# Mutating a minibinder against a histidine phosphatase family protein

The target is a bacterial histidine phosphatase family protein.

Target sequence: MKTLYLVRHAKSSWKDLSLKDIDRPLNKRGMRDAPFMGKLMHRKGIFPDKIITSPAKRAQLTAKEFALQLGYQWDNTQVLATIYEASAYDLVNIVQHLDDQWQEVMLFGHNPSYTVFTNFYAIPELDNVPTGAVVAIQFPVDTWAAVTPKNGQLHFFEYPRQYFP

Starting binder: MEDLEARLNKAEAKYFFRQLRRRFLRAEADGGGDPRARRFRRLFERAEERVDELERAELKDKKGFFRILRLFLELYEAFRRLYGED

Modelled complex:
Amino acid sequence: MKTLYLVRHAKSSWKDLSLKDIDRPLNKRGMRDAPFMGKLMHRKGIFPDKIITSPAKRAQLTAKEFALQLGYQWDNTQVLATIYEASAYDLVNIVQHLDDQWQEVMLFGHNPSYTVFTNFYAIPELDNVPTGAVVAIQFPVDTWAAVTPKNGQLHFFEYPRQYFP
Amino acid sequence: MEDLEARLNKAEAKYFFRQLRRRFLRAEADGGGDPRARRFRRLFERAEERVDELERAELKDKKGFFRILRLFLELYEAFRRLYGED
């Protein structure tokens, strides 16, 4: 069994337009949502074998807050440049090359690849993966390379607006 | 026959179009009379025609699909700069 947690970074700030996109931080809502969602994952009993994040500041800040809430040592986190601006096809390749010693992997990244991957690889489909959301997909496989279209089962889908209307 | 990459790229283009449509309709409802809205309407209509072509055609040429995706990304970037979306 392989479990993939797709975490879309929390809501980012557009206040400083002089920043490069990769350097945009979380906004006020994102600063609230990231620790809340990380704590929610802790209450669900989730502890991933590996956390991997996009180099984008908004993704790393979200991942760091999840790591803190889960008791996951930040030094074990991998920053993987190919997640930033990854197409859905790039994301498939990333997932299929994950280390098979990891049964549970948490990836911090971006749309549209997250919504598109979920809908091609898991059942049932989602309309959208909003910022701060966690999509958990279980694949009945022994290797990440065996992940194929529609062989994943959506285990849960949690997002901040469920808790903060 | 479409390969997996082409299918995923098509789905991404449809996702971008859906997001542009949502943002455009919201901006139109909030800020009537903005002359930039007319420019975005024309670009939106072109993109919609290309999405319809994607739905009818078997995409055998990855370069053609990549050009369509690039158009959507350019429209999204232009929209973001004009409306300051967060």

All structures and binding effects described here are computed, not measured.

## Helix 1 and the C-terminal tail

Q: The parent sequence, meaning the best binder so far, is initially the starting design. What follows from glycine in place of its Phe17, valine in place of Gln19 and histidine in place of Glu77?

A: Predicted affinity is about the same, so the parent stays. None of these helical positions has a firm target contact, and His77 only grazes the target's Glu85. Small gains and losses elsewhere may cancel.

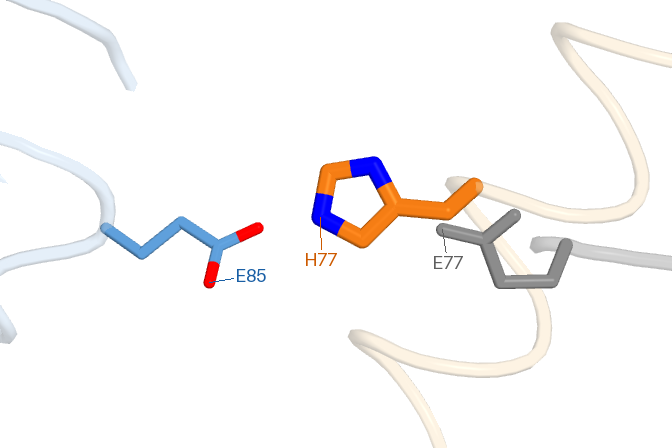
Histidine in place of Glu77 near target Glu85, with the old side chain gray, the new one orange and target residues blue. Only one of the repeated predictions is pictured each time, with dashes for its possible hydrogen bonds; some don't hold up in repeat predictions, and the text doesn't count them.

Q: What about alanine in place of Glu85 and serine in place of Asp86, in the binder's tail?

A: Binding is expected to change little, and neither mutation is kept. The tail loses backbone hydrogen bonds to the target's Trp14 and Lys11, which apparently contribute little at this stage.

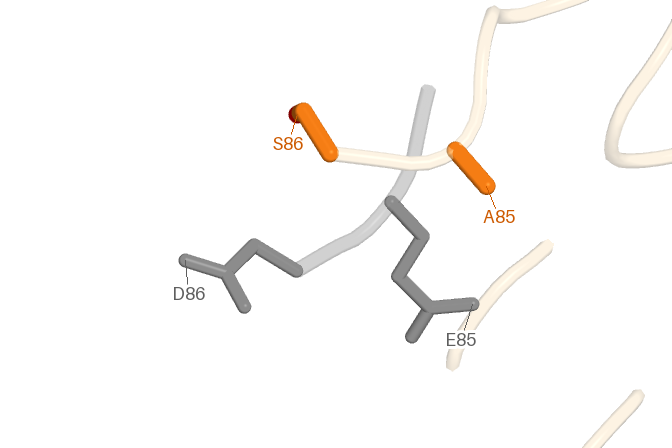
Alanine in place of Glu85 and serine in place of Asp86, with the old binder laid onto the new pose and no target residue close enough to draw.

Q: How does a mutant fare with histidine in place of Arg7, tyrosine in place of Glu12 and isoleucine in place of Glu85?

A: It is far less likely to bind, by the model, and has no reliable placement. In the parent's helix 1, Arg7 lies against target Phe120, while Glu12 nestles among Ser87, Ala88, Pro112 and Val116. A tyrosine ring may crowd that spot, though three simultaneous mutations obscure the cause.

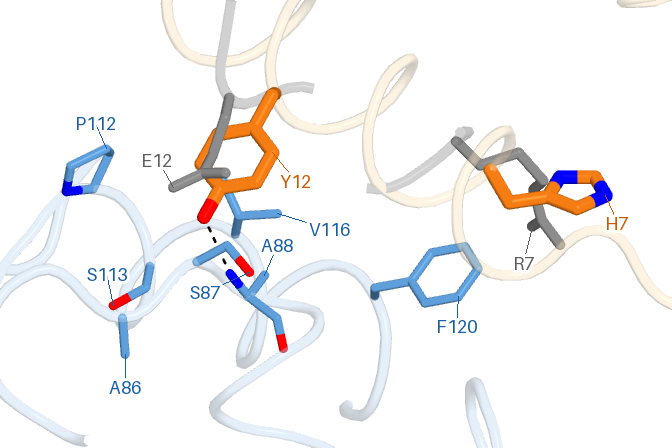
Tyrosine in place of Glu12 and histidine in place of Arg7, with target Ser87, Ala88, Pro112, Val116 and Phe120.

Q: What does alanine in place of Glu12 do, together with glutamate in place of Arg18?

A: Predicted binding holds level, leaving the parent unchanged. Ala12 only brushes target Pro112 and Val116, and Glu18 gives up arginine's salt bridge and hydrogen bond to Asp127. Position 12 seems to tolerate shrinking, and the bridge looks dispensable.

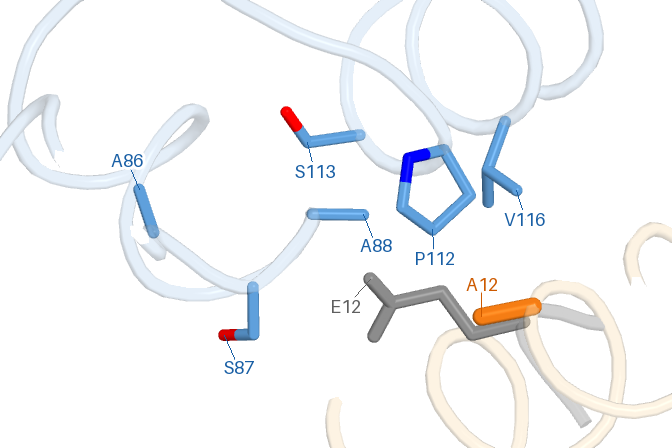
Alanine in place of Glu12, with target Ser87, Ala88, Pro112 and Val116.

Q: What comes of glycine in place of Met1, tyrosine in place of Asn9 and valine in place of Glu85?

A: Predicted affinity is much higher, and this mutant becomes the parent sequence. Asn9 hardly reached target Ser87, whereas Tyr9 rests against both Ser87 and Tyr89, plausibly burying more surface with its ring. Gly1 makes no steady contact, and Val85 only skims target Trp14, whose hydrogen bond passes to the backbone of binder Gly84. Binder Leu4 also gains contact with Phe120 and Pro149. Tyr9 is the likeliest contributor, but is not tested alone.

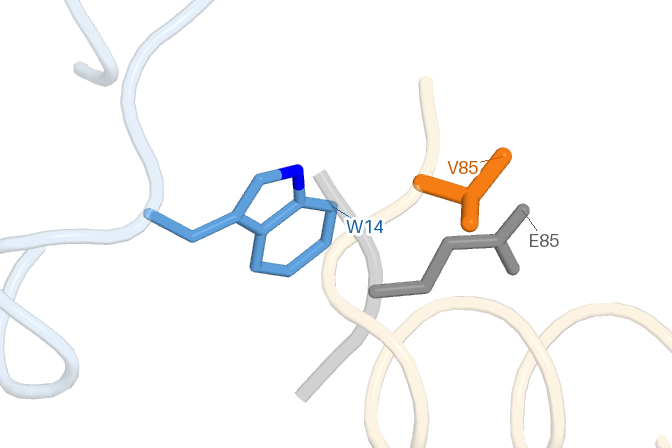
Valine in place of Glu85, beside target Trp14.

## The faces of helices 1 and 3

Q: What happens with valine in place of Ala11, glutamate in place of Arg81 and arginine in place of Asp86?

A: These mutations are predicted to impair binding severely. The binder shifts to another pose, where none of the three holds a contact. Ala11 had fitted against target Val116 and Phe120, and Arg81 had grazed Trp14. In this parent, Asp86 hydrogen-bonds to target Arg8 and Ser12 and lies against His9 and Thr131. Crowding at 11 or charge reversal in that basic pocket could each be responsible.

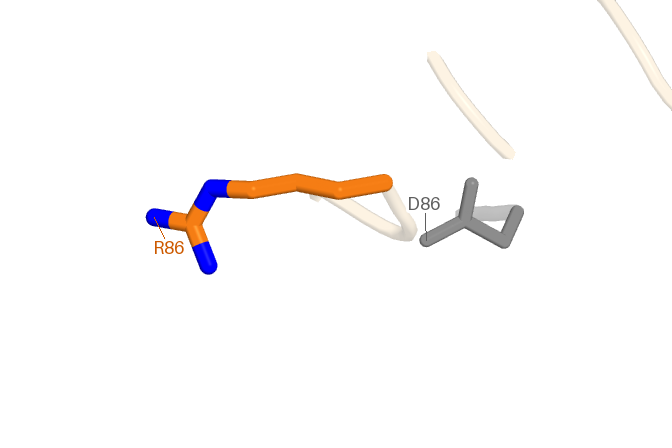
Arginine in place of Asp86, with the old binder laid onto the new pose and no target residue near enough to show.

Q: And leucine in place of Phe16, valine in place of Phe79 and glutamate in place of Val85?

A: Predicted affinity hardly moves, and the parent is retained. Leu16 covers target Pro112 as phenylalanine did, position 79 stays off the interface, and Tyr9 adds a hydrogen bond to Ser87. Glutamate at 85 skims Trp14 just like valine, suggesting that Val85 did not drive the earlier gain.

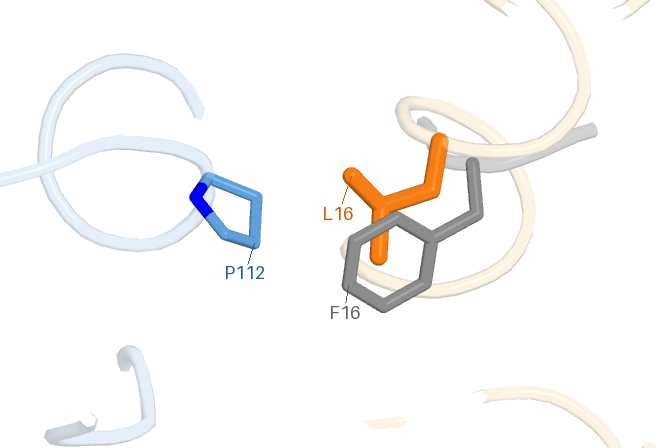
Leucine in place of Phe16, against target Pro112.

Q: What is the effect of alanine in place of Tyr9, arginine in place of Glu12 and tyrosine in place of Arg81?

A: The combination is expected to hurt. The pose changes, and all three positions lose touch with the target. Tyr9's packing is gone, as is Glu12's, along with the hydrogen bond that Glu12 makes in this parent to the backbone of target Ala88. Either the missing ring or the long, positive arginine could account for it.

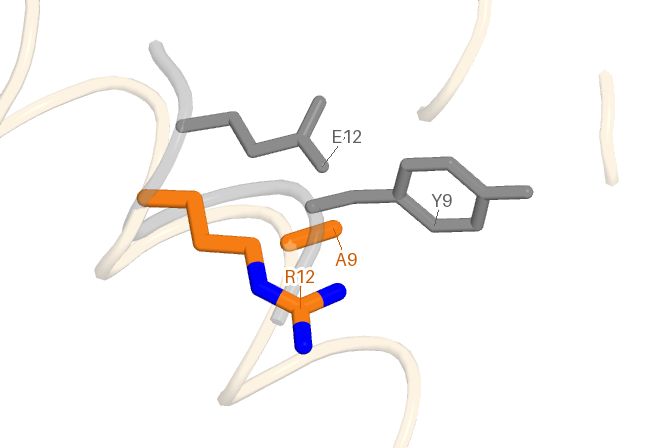
Arginine in place of Glu12 and alanine in place of Tyr9, with the old binder laid onto the new pose and no target residue in drawing range.

Q: How does helix 1 take leucine in place of Arg7, tyrosine in place of Leu8 and asparagine in place of Arg22?

A: Predicted affinity falls sharply, and no convincing complex emerges. The parent's Leu8 fits among target Ala88, Tyr89 and Phe120, where tyrosine may be too large. Arg7's contact with Phe120 and Arg22's salt bridge to Asp127 are also at stake, so the blame is uncertain.

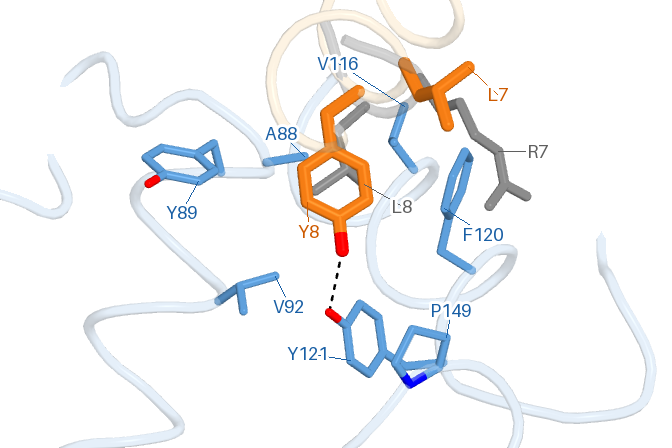
Tyrosine in place of Leu8 and leucine in place of Arg7, with target Ala88, Tyr89, Val116 and Phe120.

Q: What about phenylalanine in place of Glu12 with methionine in place of Val85?

A: By the model, this mutant is much less likely to bind, and its pose is unresolved. Position 85 has already accepted several side chains, so suspicion falls on the rigid ring at 12, which probably lacks room beside target Ala88 and Pro112.

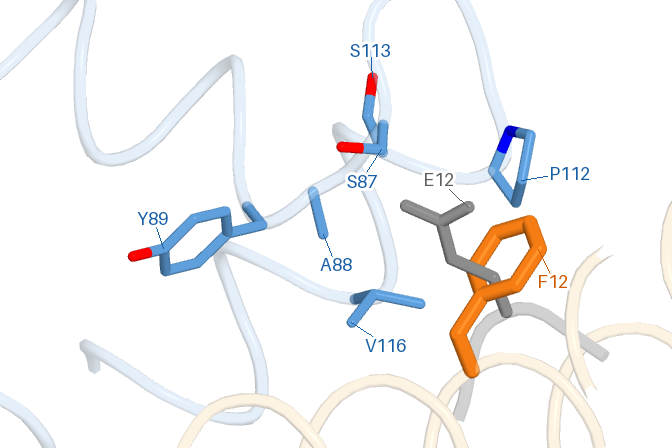
Phenylalanine in place of Glu12, laid onto the earlier design's pose, with target Ser87, Ala88, Pro112 and Val116.

## The Trp14 loop and the Asp127 edge

Q: What follows from alanine in place of Arg22 and lysine in place of Gly84?

A: The pair is predicted to improve binding, and both mutations enter the parent sequence. Lys84 keeps the backbone hydrogen bond to target Trp14 and adds packing against it, as suits a long aliphatic stem beside an indole ring. Ala22 forfeits the salt bridge to Asp127. The new packing plausibly outweighs that loss, although neither mutation is isolated.

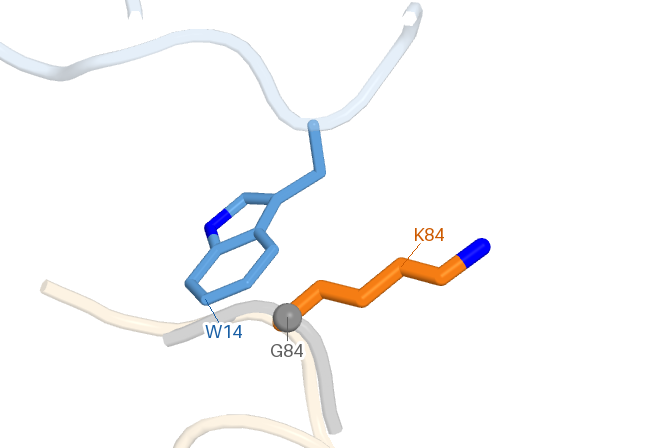
Lysine in place of Gly84, beside target Trp14.

## The surface around Ser87 and Tyr89

Q: How does the binder respond to histidine in place of Glu12, arginine in place of Lys60 and valine in place of Leu82?

A: Predicted affinity is far lower. His12 touches target Ser87, Pro112 and Ser113, but loses Val116 and Ala88, including the hydrogen bond. Positions 60 and 82 make no steady contact. Binder Asp86 trades its bond to Arg8 for a salt bridge with Arg24.

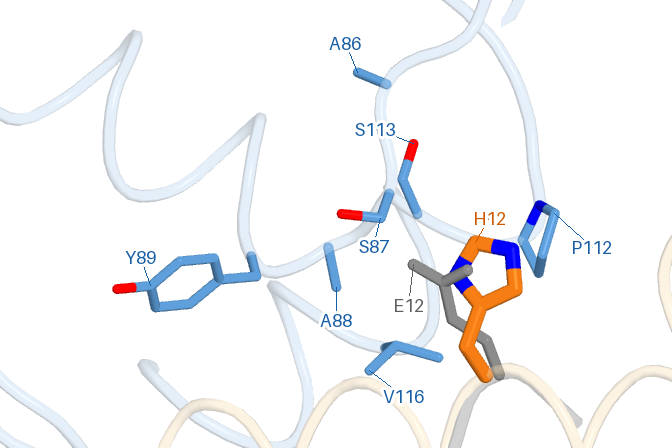
Histidine in place of Glu12, with target Ser87, Ala88, Pro112, Ser113 and Val116.

Q: What does alanine in place of Glu5 do alongside histidine in place of Glu77?

A: This is expected to hurt badly. Ala5 still meets target Tyr89, His77 has no steady partner, and binder Ala11 slips off Val116. These small changes do not explain so large a drop.

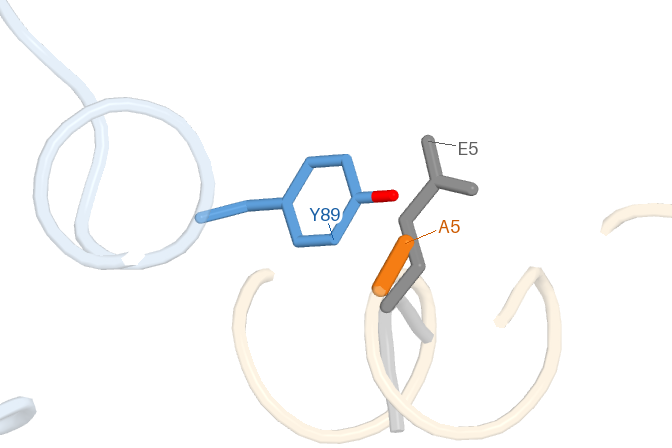
Alanine in place of Glu5, beside target Tyr89.

Q: What if histidine in place of Glu12 and valine in place of Leu82 come without the mutation at 60?

A: Binding is again predicted to be greatly impaired, so Arg60 is not needed for the loss. His12 retains only target Ser87 and Pro112, while Val82 stays off the interface.

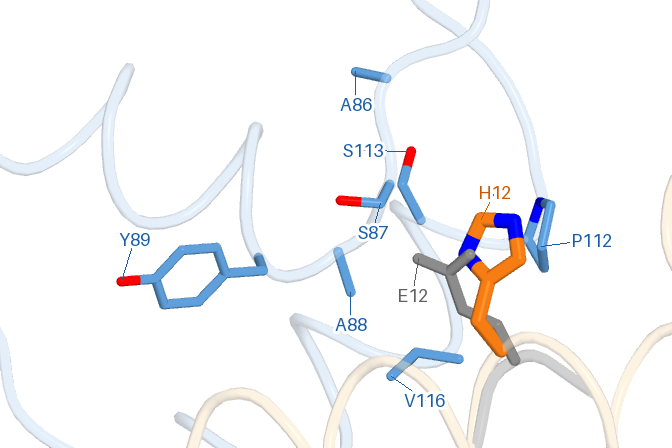
Histidine in place of Glu12, near target Ser87, Ala88 and Pro112.

Q: How about alanine in place of Glu5, histidine in place of Glu12 and alanine in place of Arg46?

A: The model makes binding far less likely. Ala5 keeps target Tyr89, His12 again loses Ala88 and Val116, and position 46 in helix 2 contacts nothing. Binder Glu77 also approaches the target's like-charged Asp21 and Glu85. A salt bridge from Arg18 to Asp127 evidently cannot compensate.

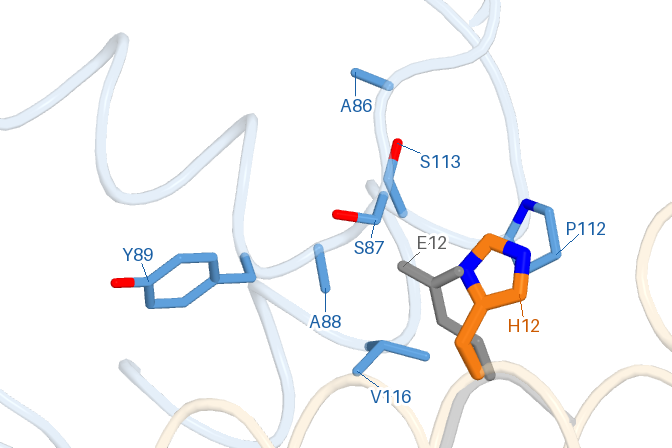
Histidine in place of Glu12, among target Ser87, Ala88, Pro112 and Val116.

Q: What results from histidine in place of Glu12 with glutamate in place of Asp30?

A: Predicted affinity drops steeply. Position 30 is off the interface, and this time His12 preserves the hydrogen bond to target Ala88, though not the packing on Ala88 and Val116. Poor fit of the ring thus seems a better explanation than a missing bond.

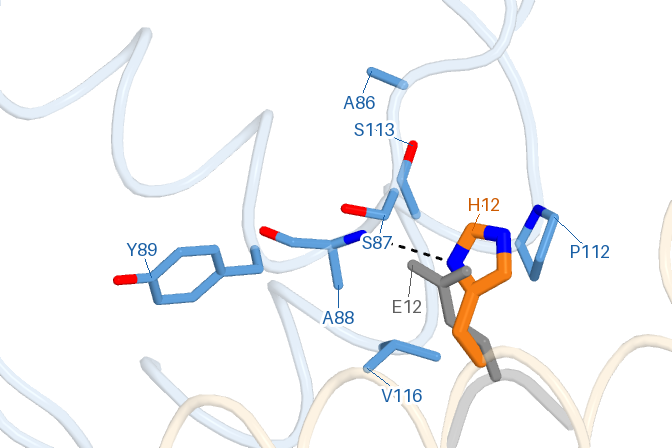
Histidine in place of Glu12, with target Ala88, Pro112, Ser113 and Val116.

Q: What happens with alanine in place of Glu5, glutamine in place of Glu74 and histidine in place of Glu77?

A: These mutations are expected to hurt considerably. Ala5 still touches target Tyr89, and Gln74 has no partner. Helix 3 gains contacts, including His77 with target Glu85, while in helix 1 Tyr9 leaves Tyr89 and Phe16 leaves Pro112. Since His77 was tolerated in an earlier parent, Ala5 is the stronger suspect, perhaps by letting helix 1 shift.

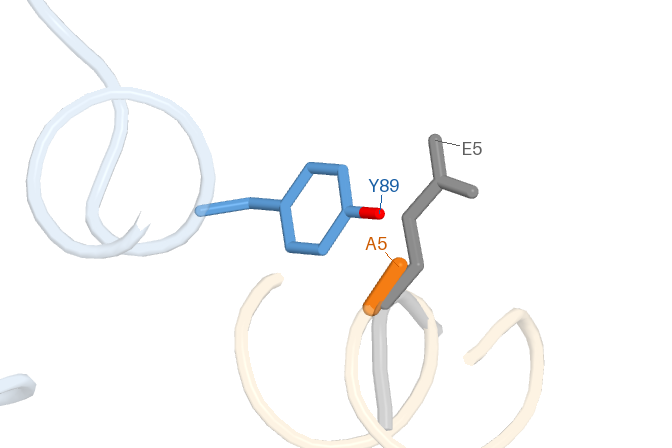
Alanine in place of Glu5, next to target Tyr89.

Q: What comes of histidine in place of Glu12 with asparagine in place of Asp52?

A: The mutant is predicted to impair binding heavily. Position 52 in helix 2 has no target contact, and His12 holds only Ser87 and Pro112. The same loss with so many different companion mutations points to the histidine.

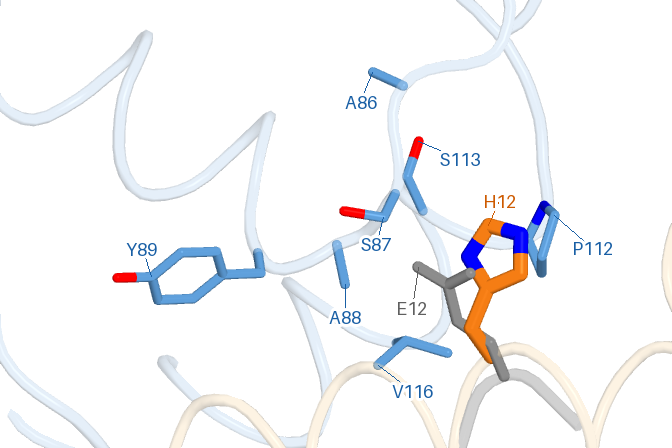
Histidine in place of Glu12, beside target Ser87, Ala88 and Pro112.

## The whole interface

The best design carries Gly1, Tyr9, Ala22, Lys84 and Val85. Its predicted affinity is far higher than the starting binder's, and its interface is modelled with confidence.

Final binder: GEDLEARLYKAEAKYFFRQLRARFLRAEADGGGDPRARRFRRLFERAEERVDELERAELKDKKGFFRILRLFLELYEAFRRLYKVD

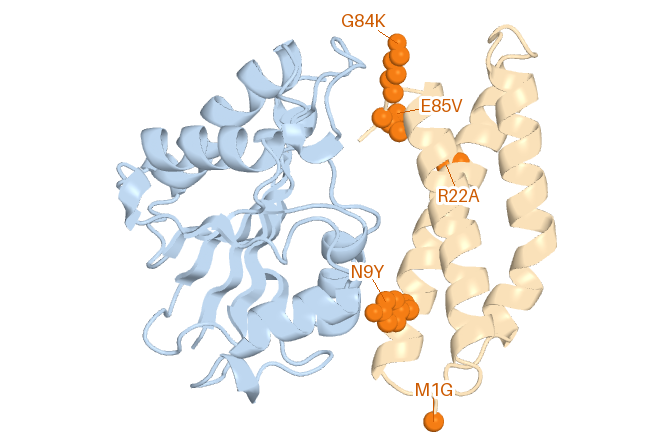
The final complex, with the target pale blue, the binder pale orange and side chains that differ from the start as orange spheres.

The predictions favor a snug helix 1 across the target's Ala88, Tyr89, Pro112, Val116 and Phe120. On the binder, that means leucines at 4 and 8, Arg7 against Phe120, a small residue at 11, an aromatic ring at 9 and a hydrophobic side chain at 16. Tyr15, never varied, hydrogen-bonds to target Asn111 and Asn128. Glutamate is the safest choice at 5 and 12, although alanine at 12 is tolerated in the starting design.

In the tail, the predictions favor Lys84 against target Trp14 and Asp86 beside Arg8, His9 and Ser12. Binder position 85 is permissive, and salt bridges to target Asp127 appear optional. The clearest thing to avoid is a ring or other bulky side chain at 12. Alanine at 5, larger residues at 8 or 11 and arginine at 86 also look risky, though each appears only alongside other mutations.